Target, a YbhB/YbcL family Raf kinase inhibitor-like protein from Gammaproteobacteria: MKLQVVGSNEYAFLSKDNEFNSFGGNGENKSPELSWTDVPGGTKSFAVTVYDPDAPTGSGFWHWIAYDIPHTVRVLPENSGSNIVANKLNMKQAVSDFGQLGYGGCCPPEGGSPHRYIFCVYALSIESLPVTAETSNAVIRYLIHTNTIQKAEFTTLYKR

Starting design, a 64-residue helical minibinder: RSVQEDFLDLSEADQAALVRIMSYVFGIDEDAIRRQIAAGTPRERERVQRFLDEMLENGRVRRR

The site is built mostly from target loops, which contribute Phe20 through Phe23, Ala55 through Thr57, Asp97 through Gln100 and Cys106 through Pro109. Target strands add Asp52, Phe61, His63 and Tyr117. The binder meets this surface mainly with helices 2 and 4 and the loop after helix 4.

All structures and outcomes here are computed predictions, and none has been measured. Each mutant is made from, and compared with, the parent sequence, meaning the best design so far. Changes always refer to binder residues.

The first mutant is Arg20Leu. Arg20, in helix 2, lies against target Thr57 and Phe61 and forms a salt bridge with target Asp97. The Arg20Leu variant is predicted to bind more weakly than the parent sequence. It cannot be placed reliably on the target, so its contacts are unknown. Leucine offers a nonpolar surface but no charge, which suggests that the pairing with Asp97 matters.

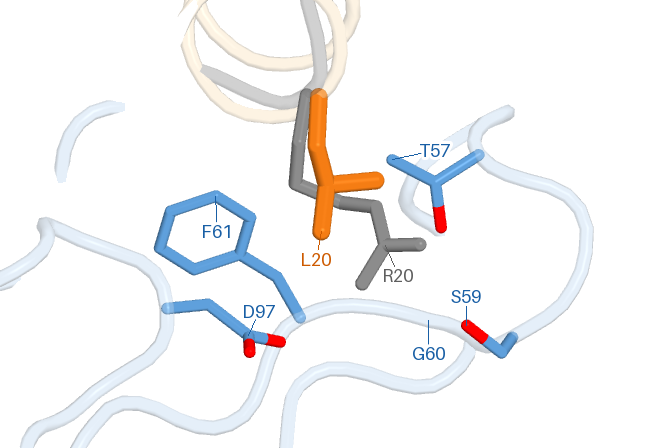
Arg20Leu overlaid on the parent pose near target Thr57, Phe61 and Asp97, with the old side chain gray, the new one orange and target residues blue. Each close-up shows one of several predicted models, with close polar atoms joined by dashes; only those that persist from model to model count as bonds in the text.

Ser23Leu and Asp29Leu come together. Ser23, in helix 2, hydrogen-bonds to the backbone of target Pro56, which the binder's loop residue Asp29 only grazes. On a quick pass, the pair seems to hurt predicted binding. No dependable bound arrangement emerges. Losing the serine hydroxyl is a plausible cause, but the two changes cannot be separated.

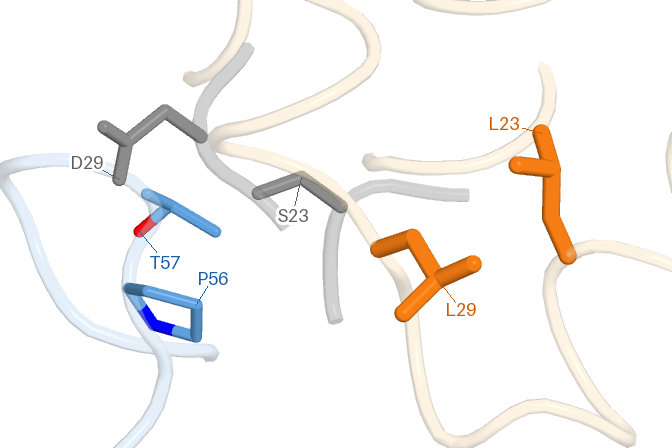
Ser23Leu and Asp29Leu overlaid on the parent pose, beside target Pro56 and Thr57.

Glu30Ala shortens a helix 3 side chain that rests on target Thr57. Its predicted effect on binding is negative. The binder's position becomes uncertain, perhaps because alanine is too short to cover the threonine as glutamate's methylene groups can.

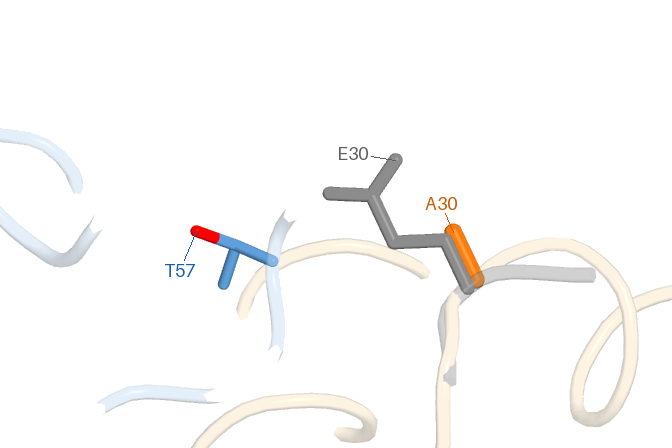
Glu30Ala beside target Thr57.

Glu54Asn alters helix 4, where Glu54 hydrogen-bonds to target Ser22 and to the backbone of target Phe23, and also leans against that phenylalanine. This variant is expected to bind more weakly than the parent sequence. Its contacts are unresolved. Asparagine is shorter and uncharged, and may fail to reach the same partners on this target loop.

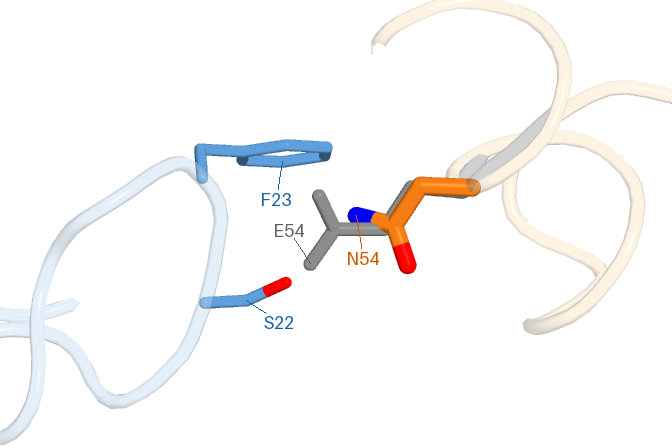
Glu54Asn superimposed on the parent pose, with target Ser22 and Phe23.

Tyr24Trp enlarges an aromatic residue in helix 2. Tyr24 sits among target Ala55, Phe61, His63, Phe98, Cys107 and Pro108, and hydrogen-bonds to target His63, Tyr117 and the Cys107 backbone. At first look, the change seems to hurt modelled binding. The mutant finds no convincing fit. The indole is probably too bulky for the pocket, and it lacks the hydroxyl that lets tyrosine both donate and accept hydrogen bonds.

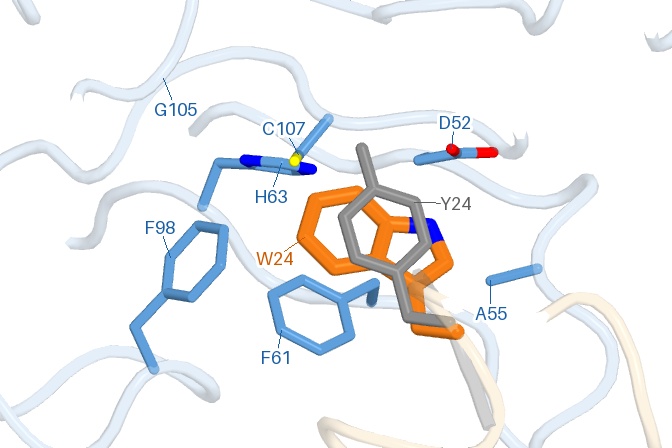
Tyr24Trp overlaid on the parent pose among target Asp52, Ala55, Phe61, His63, Phe98 and Cys107.

Arg60Phe falls in the loop after helix 4. Arg60 lies against target Phe23 and Gln100, with hydrogen bonds to Gln100 and the backbone of target Phe98. The computed effect on binding is positive, and the mutant becomes the parent sequence. Phe60 gives up those hydrogen bonds, keeps both packing partners and adds target Phe20, so a nonpolar ring appears to suit this aromatic patch better than a charged group does. Elsewhere, binder Val25 now meets target Phe23, and binder Arg20 trades its contact with target Thr57 for a hydrogen bond to the target Asp97 backbone. Binder Glu54 loses its bond to target Ser22.

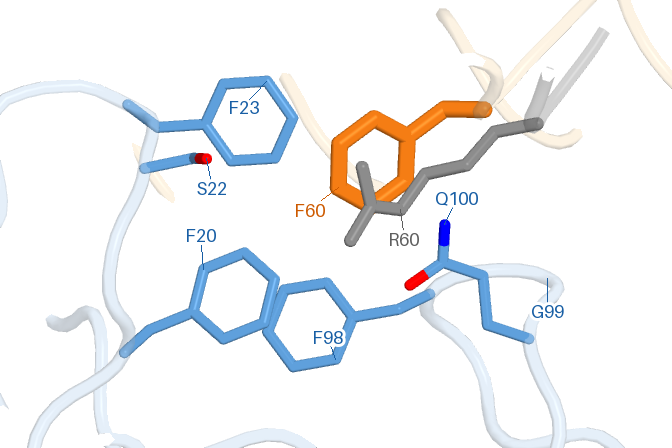
Arg60Phe with target Phe20, Phe23, Phe98 and Gln100.

Phe51Gln replaces a helix 4 ring that rests against target Phe23. The variant is predicted to bind far more weakly than the parent sequence. No trustworthy complex is obtained. A polar amide is likely a poor cover for the target's aromatic ring, since burying it costs hydrogen bonds to water.

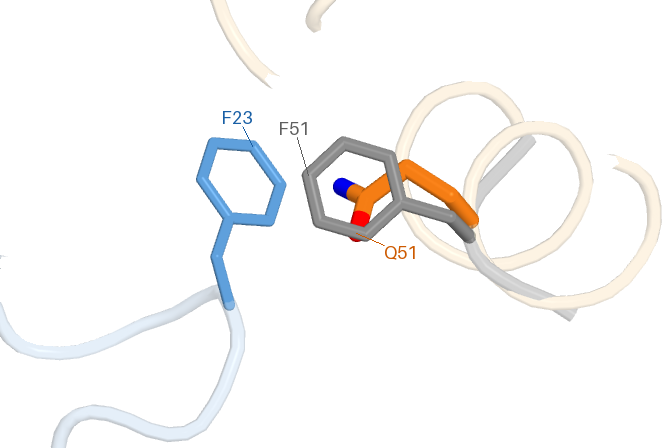
Phe51Gln beside target Phe23.

The next mutant combines Glu30Leu and Phe60Val. Glu30 contacts target Thr57, while Phe60 contacts target Phe20, Phe23 and Gln100. On a quick pass, the pair seems about neutral for predicted binding, and neither change is kept. Leu30 still covers Thr57, which fits the idea that reach matters more than charge there. Val60 touches target Gly99 and Gln100 but neither ring, and binder Val25 slips away from target Phe23. Both changes may be tolerated, or a gain from one may offset a loss from the other.

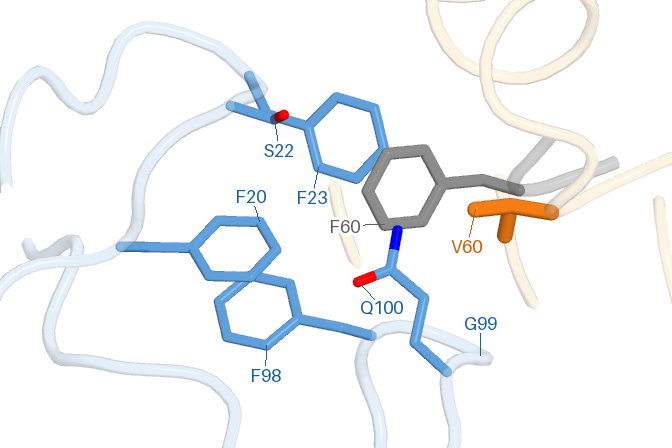
Phe60Val with target Phe20, Phe23, Gly99 and Gln100.

Ile21Tyr changes a helix 2 residue nestled among target Phe23, Phe61 and Phe98. The predicted effect on binding is strongly negative. The binder has no well-defined position afterward. Tyrosine probably crowds the three rings and brings a hydroxyl into a largely nonpolar space.

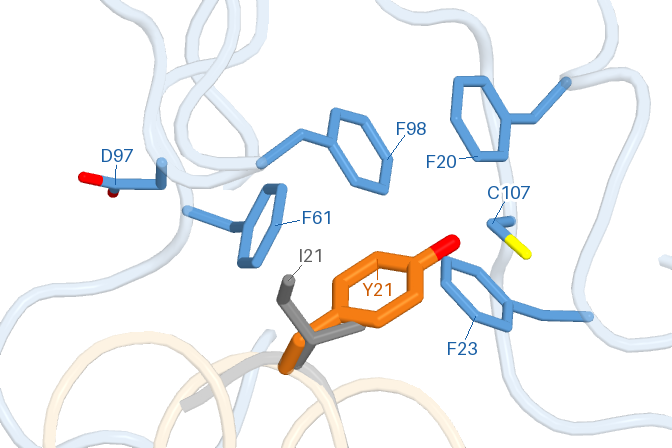
Ile21Tyr superimposed on the parent pose, among target Phe20, Phe23, Phe61 and Phe98.

Ile21Met puts an unbranched chain in place of the isoleucine between the same three target rings. This variant is expected to bind far more weakly than the parent sequence. Its contacts cannot be assigned. Because methionine is also nonpolar, hydrophobicity alone seems insufficient, and both results at this position point to a preference for isoleucine's compact, branched shape.

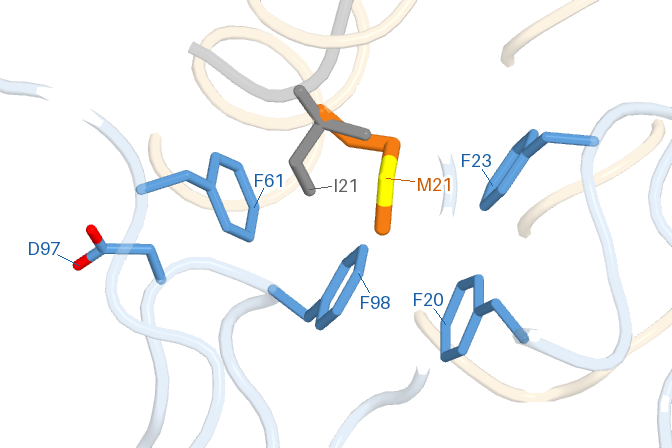
Ile21Met among target Phe20, Phe23, Phe61 and Phe98.

Val25Gln lies one turn further along helix 2, where valine touches target Phe23. At first look, it seems to hurt modelled binding badly. The bound geometry is left uncertain. As at binder position 51, the likely problem is a polar amide against that ring, and the extra length may add crowding.

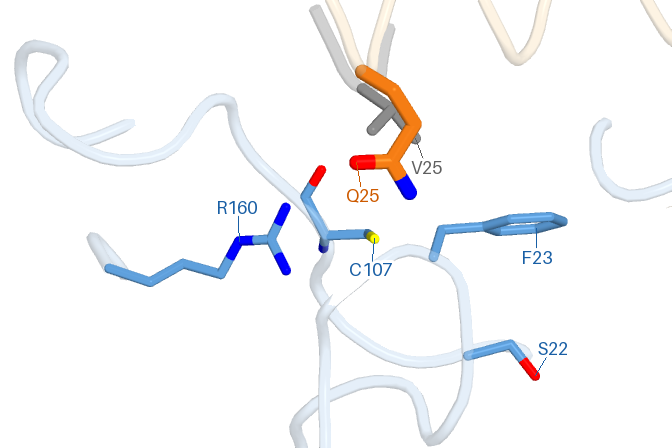
Val25Gln overlaid on the parent pose, with target Ser22, Phe23, Cys107 and Arg160.

Arg20Gly is paired with Ile28Leu. Arg20 now lies against target Phe61 and Asp97, holding the latter by a salt bridge and a backbone hydrogen bond, while the binder's loop residue Ile28 just brushes target Pro56. The computed effect on binding is strongly negative. No reliable placement is found. Glycine removes the whole side chain and tends to loosen helices, making it the likelier cause, though Ile28Leu may contribute.

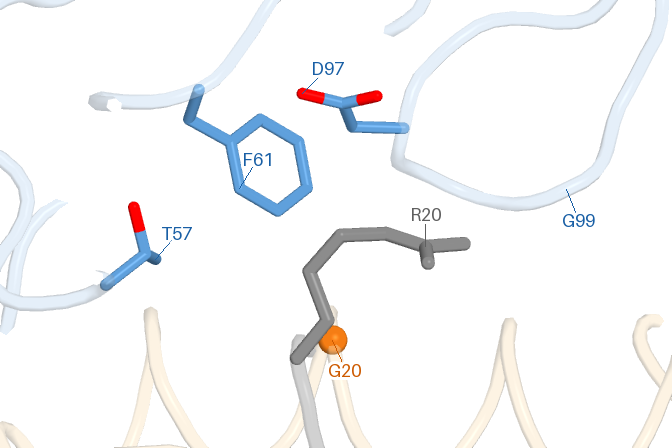
Arg20Gly with target Thr57, Phe61, Asp97 and Gly99.

Asn58Lys sits near the end of helix 4. In the current parent sequence, Asn58 makes only glancing contact with target Ser22 and Gln100. The Asn58Lys variant is predicted to bind more strongly, and it is carried forward. Lys58 hydrogen-bonds to Ser22. Its long, flexible chain probably reaches that target residue more easily than asparagine does.

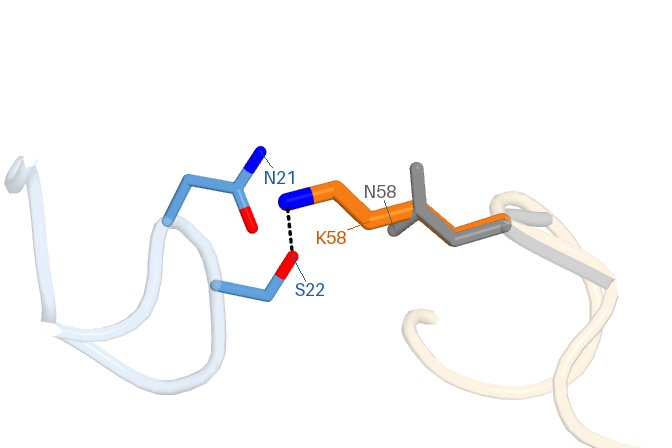
Asn58Lys beside target Asn21 and Ser22.

Lys58Thr exchanges the lysine bonded to target Ser22 for a short, branched residue. On a quick pass, it seems to hurt predicted binding severely. Thr58 only skims the serine, and binder Val25 loses contact with target Phe23, although binder Tyr24 gains a hydrogen bond to target Asp52. Threonine likely lacks the reach, and it is also less favorable in a helix.

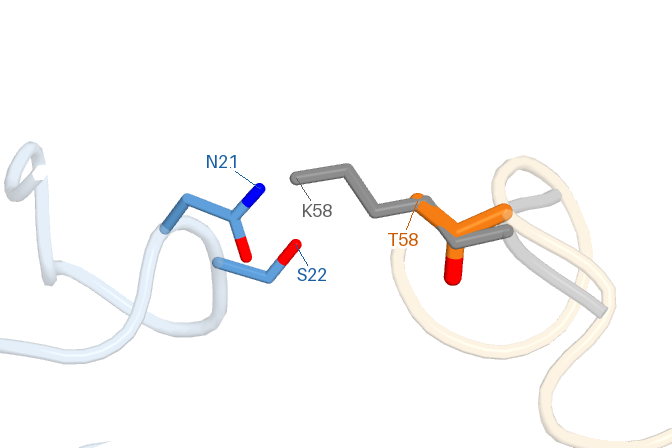
Lys58Thr beside target Asn21 and Ser22.

Arg20Glu and Phe60Arg are made together. Arg20 pairs with target Asp97 and touches target Phe61, and Phe60 rests on target Phe20, Phe23 and Gln100. Their modelled effect on binding is strongly negative. The complex is too uncertain to read contacts from. Glutamate may repel Asp97, and arginine at binder position 60 undoes an earlier gain, but the share due to each is unknown.

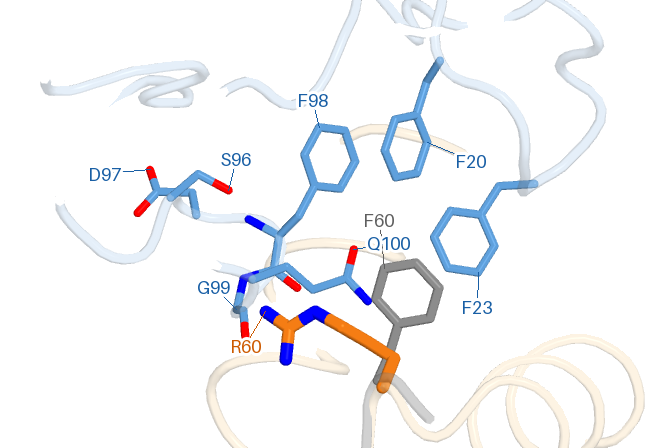
Phe60Arg superimposed on the parent pose, with target Phe20, Phe23, Phe98 and Gln100.

Asp29Thr changes the loop between helices 2 and 3, where aspartate lightly brushes target Pro56. The variant is expected to bind more strongly than the parent sequence and takes its place. Thr29 is just as marginal a contact, and binder Tyr24 loses its packing against target Phe98. The contacts do not explain the improvement.

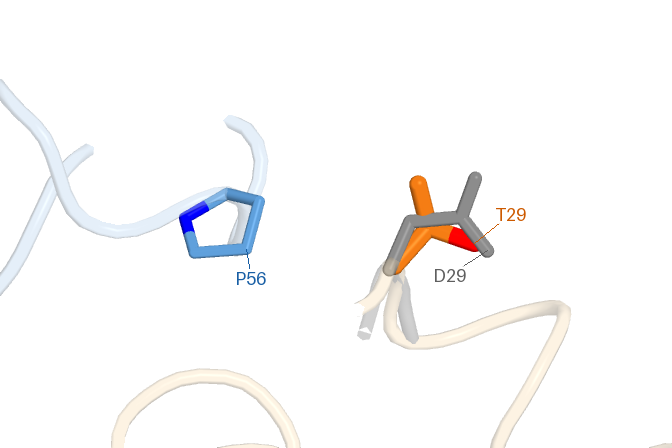
Asp29Thr beside target Pro56.

Lys58His puts an imidazole in place of the amine that hydrogen-bonds to target Ser22. At first look, the change seems to hurt computed binding greatly. The mutant has no clear bound position. Histidine is shorter, stiffer and mostly uncharged, so, as with asparagine and threonine, it may lack the reach or the charge that lysine supplies.

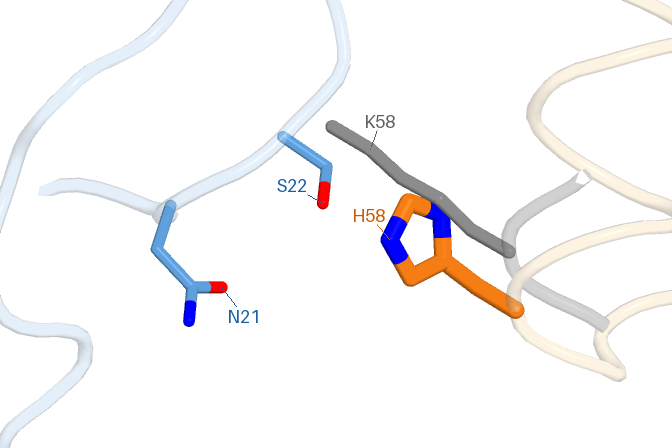
Lys58His beside target Asn21 and Ser22.

Phe26Ile alters a helix 2 residue at the rim of the site, in faint contact with target Pro109. The predicted effect on binding is negative. Ile26 keeps that faint contact, but binder Ser23 loses its hydrogen bond to the target Pro56 backbone. The phenylalanine may therefore act indirectly, by helping to position helix 2.

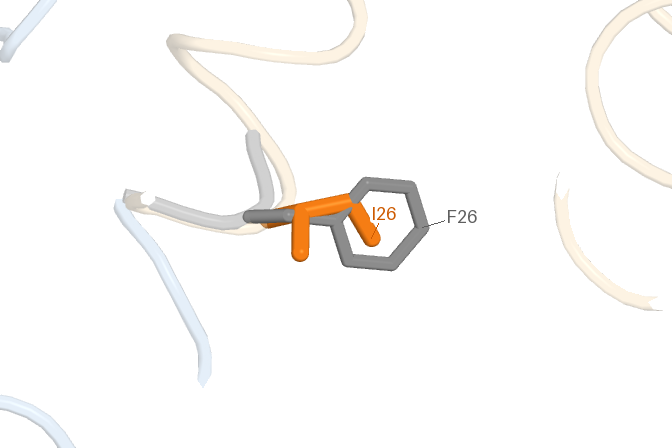
Phe26Ile, with no target residue close enough to be drawn.

Ala17Leu is combined with Phe51Leu. Ala17, in helix 2, has no consistent contact with the target, while Phe51 lies on target Phe23. This variant is predicted to bind more strongly than the parent sequence, and both changes are kept. Leu17 reaches target Phe98 and Gly99, and Leu51 maintains the contact with Phe23, while binder Arg20 loses its hydrogen bond to the target Asp97 backbone. Added nonpolar coverage is a plausible reason, though neither change is tested alone. Set against the glutamine result, binder position 51 seems to need a hydrophobic side chain, but not necessarily a ring.

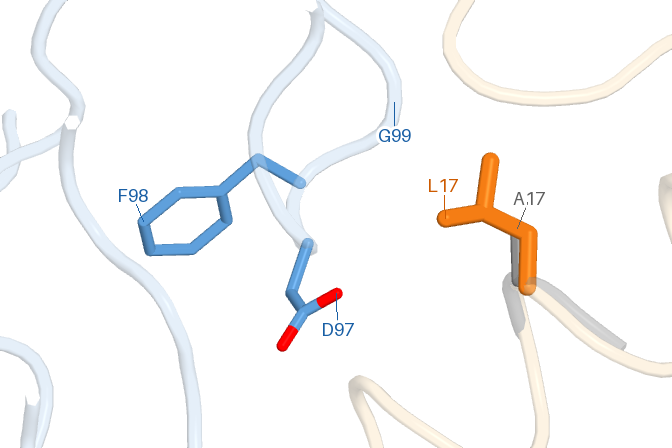
Ala17Leu with target Asp97, Phe98 and Gly99.

The best design of the series carries Ala17Leu, Asp29Thr, Phe51Leu, Asn58Lys and Arg60Phe. It ranks far above the starting design in predicted binding, and its interface is modelled with confidence.

Final sequence: RSVQEDFLDLSEADQALLVRIMSYVFGITEDAIRRQIAAGTPRERERVQRLLDEMLEKGFVRRR

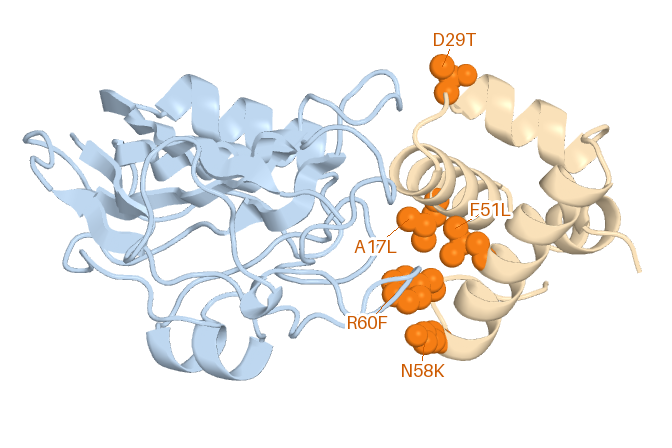
The whole final complex, with the target pale blue, the binder pale orange and the side chains that differ from the starting design shown as orange spheres.

Against this target, the predictions favor a binder whose helix 2 fits closely into the aromatic center of the site. Tyrosine is preferred to tryptophan at binder position 24, where in the final design it hydrogen-bonds to target Asp52, His63, Tyr117 and the Cys107 backbone. Position 21 favors isoleucine among target Phe23, Phe61 and Phe98, and position 20 favors arginine opposite target Asp97.

They also favor a nonpolar collar around target Phe23, supplied by binder Val25, Leu51, Met55 and Phe60. Binder Leu17 extends the coverage to target Phe98 and Gly99, although its benefit is seen only in a pair. At the edges, the preferred side chains can reach their partners: binder Lys58 to target Ser22, binder Glu54 to the target Phe23 backbone, binder Ser23 to the target Pro56 backbone, and something longer than alanine at binder position 30 to target Thr57. Binder Phe26 and Thr29 are favored despite making little direct contact.

The predictions argue against polar amides at binder positions 25 and 51, tyrosine or methionine at 21, removing or reversing the charge at 20, and shorter side chains at 54 and 58.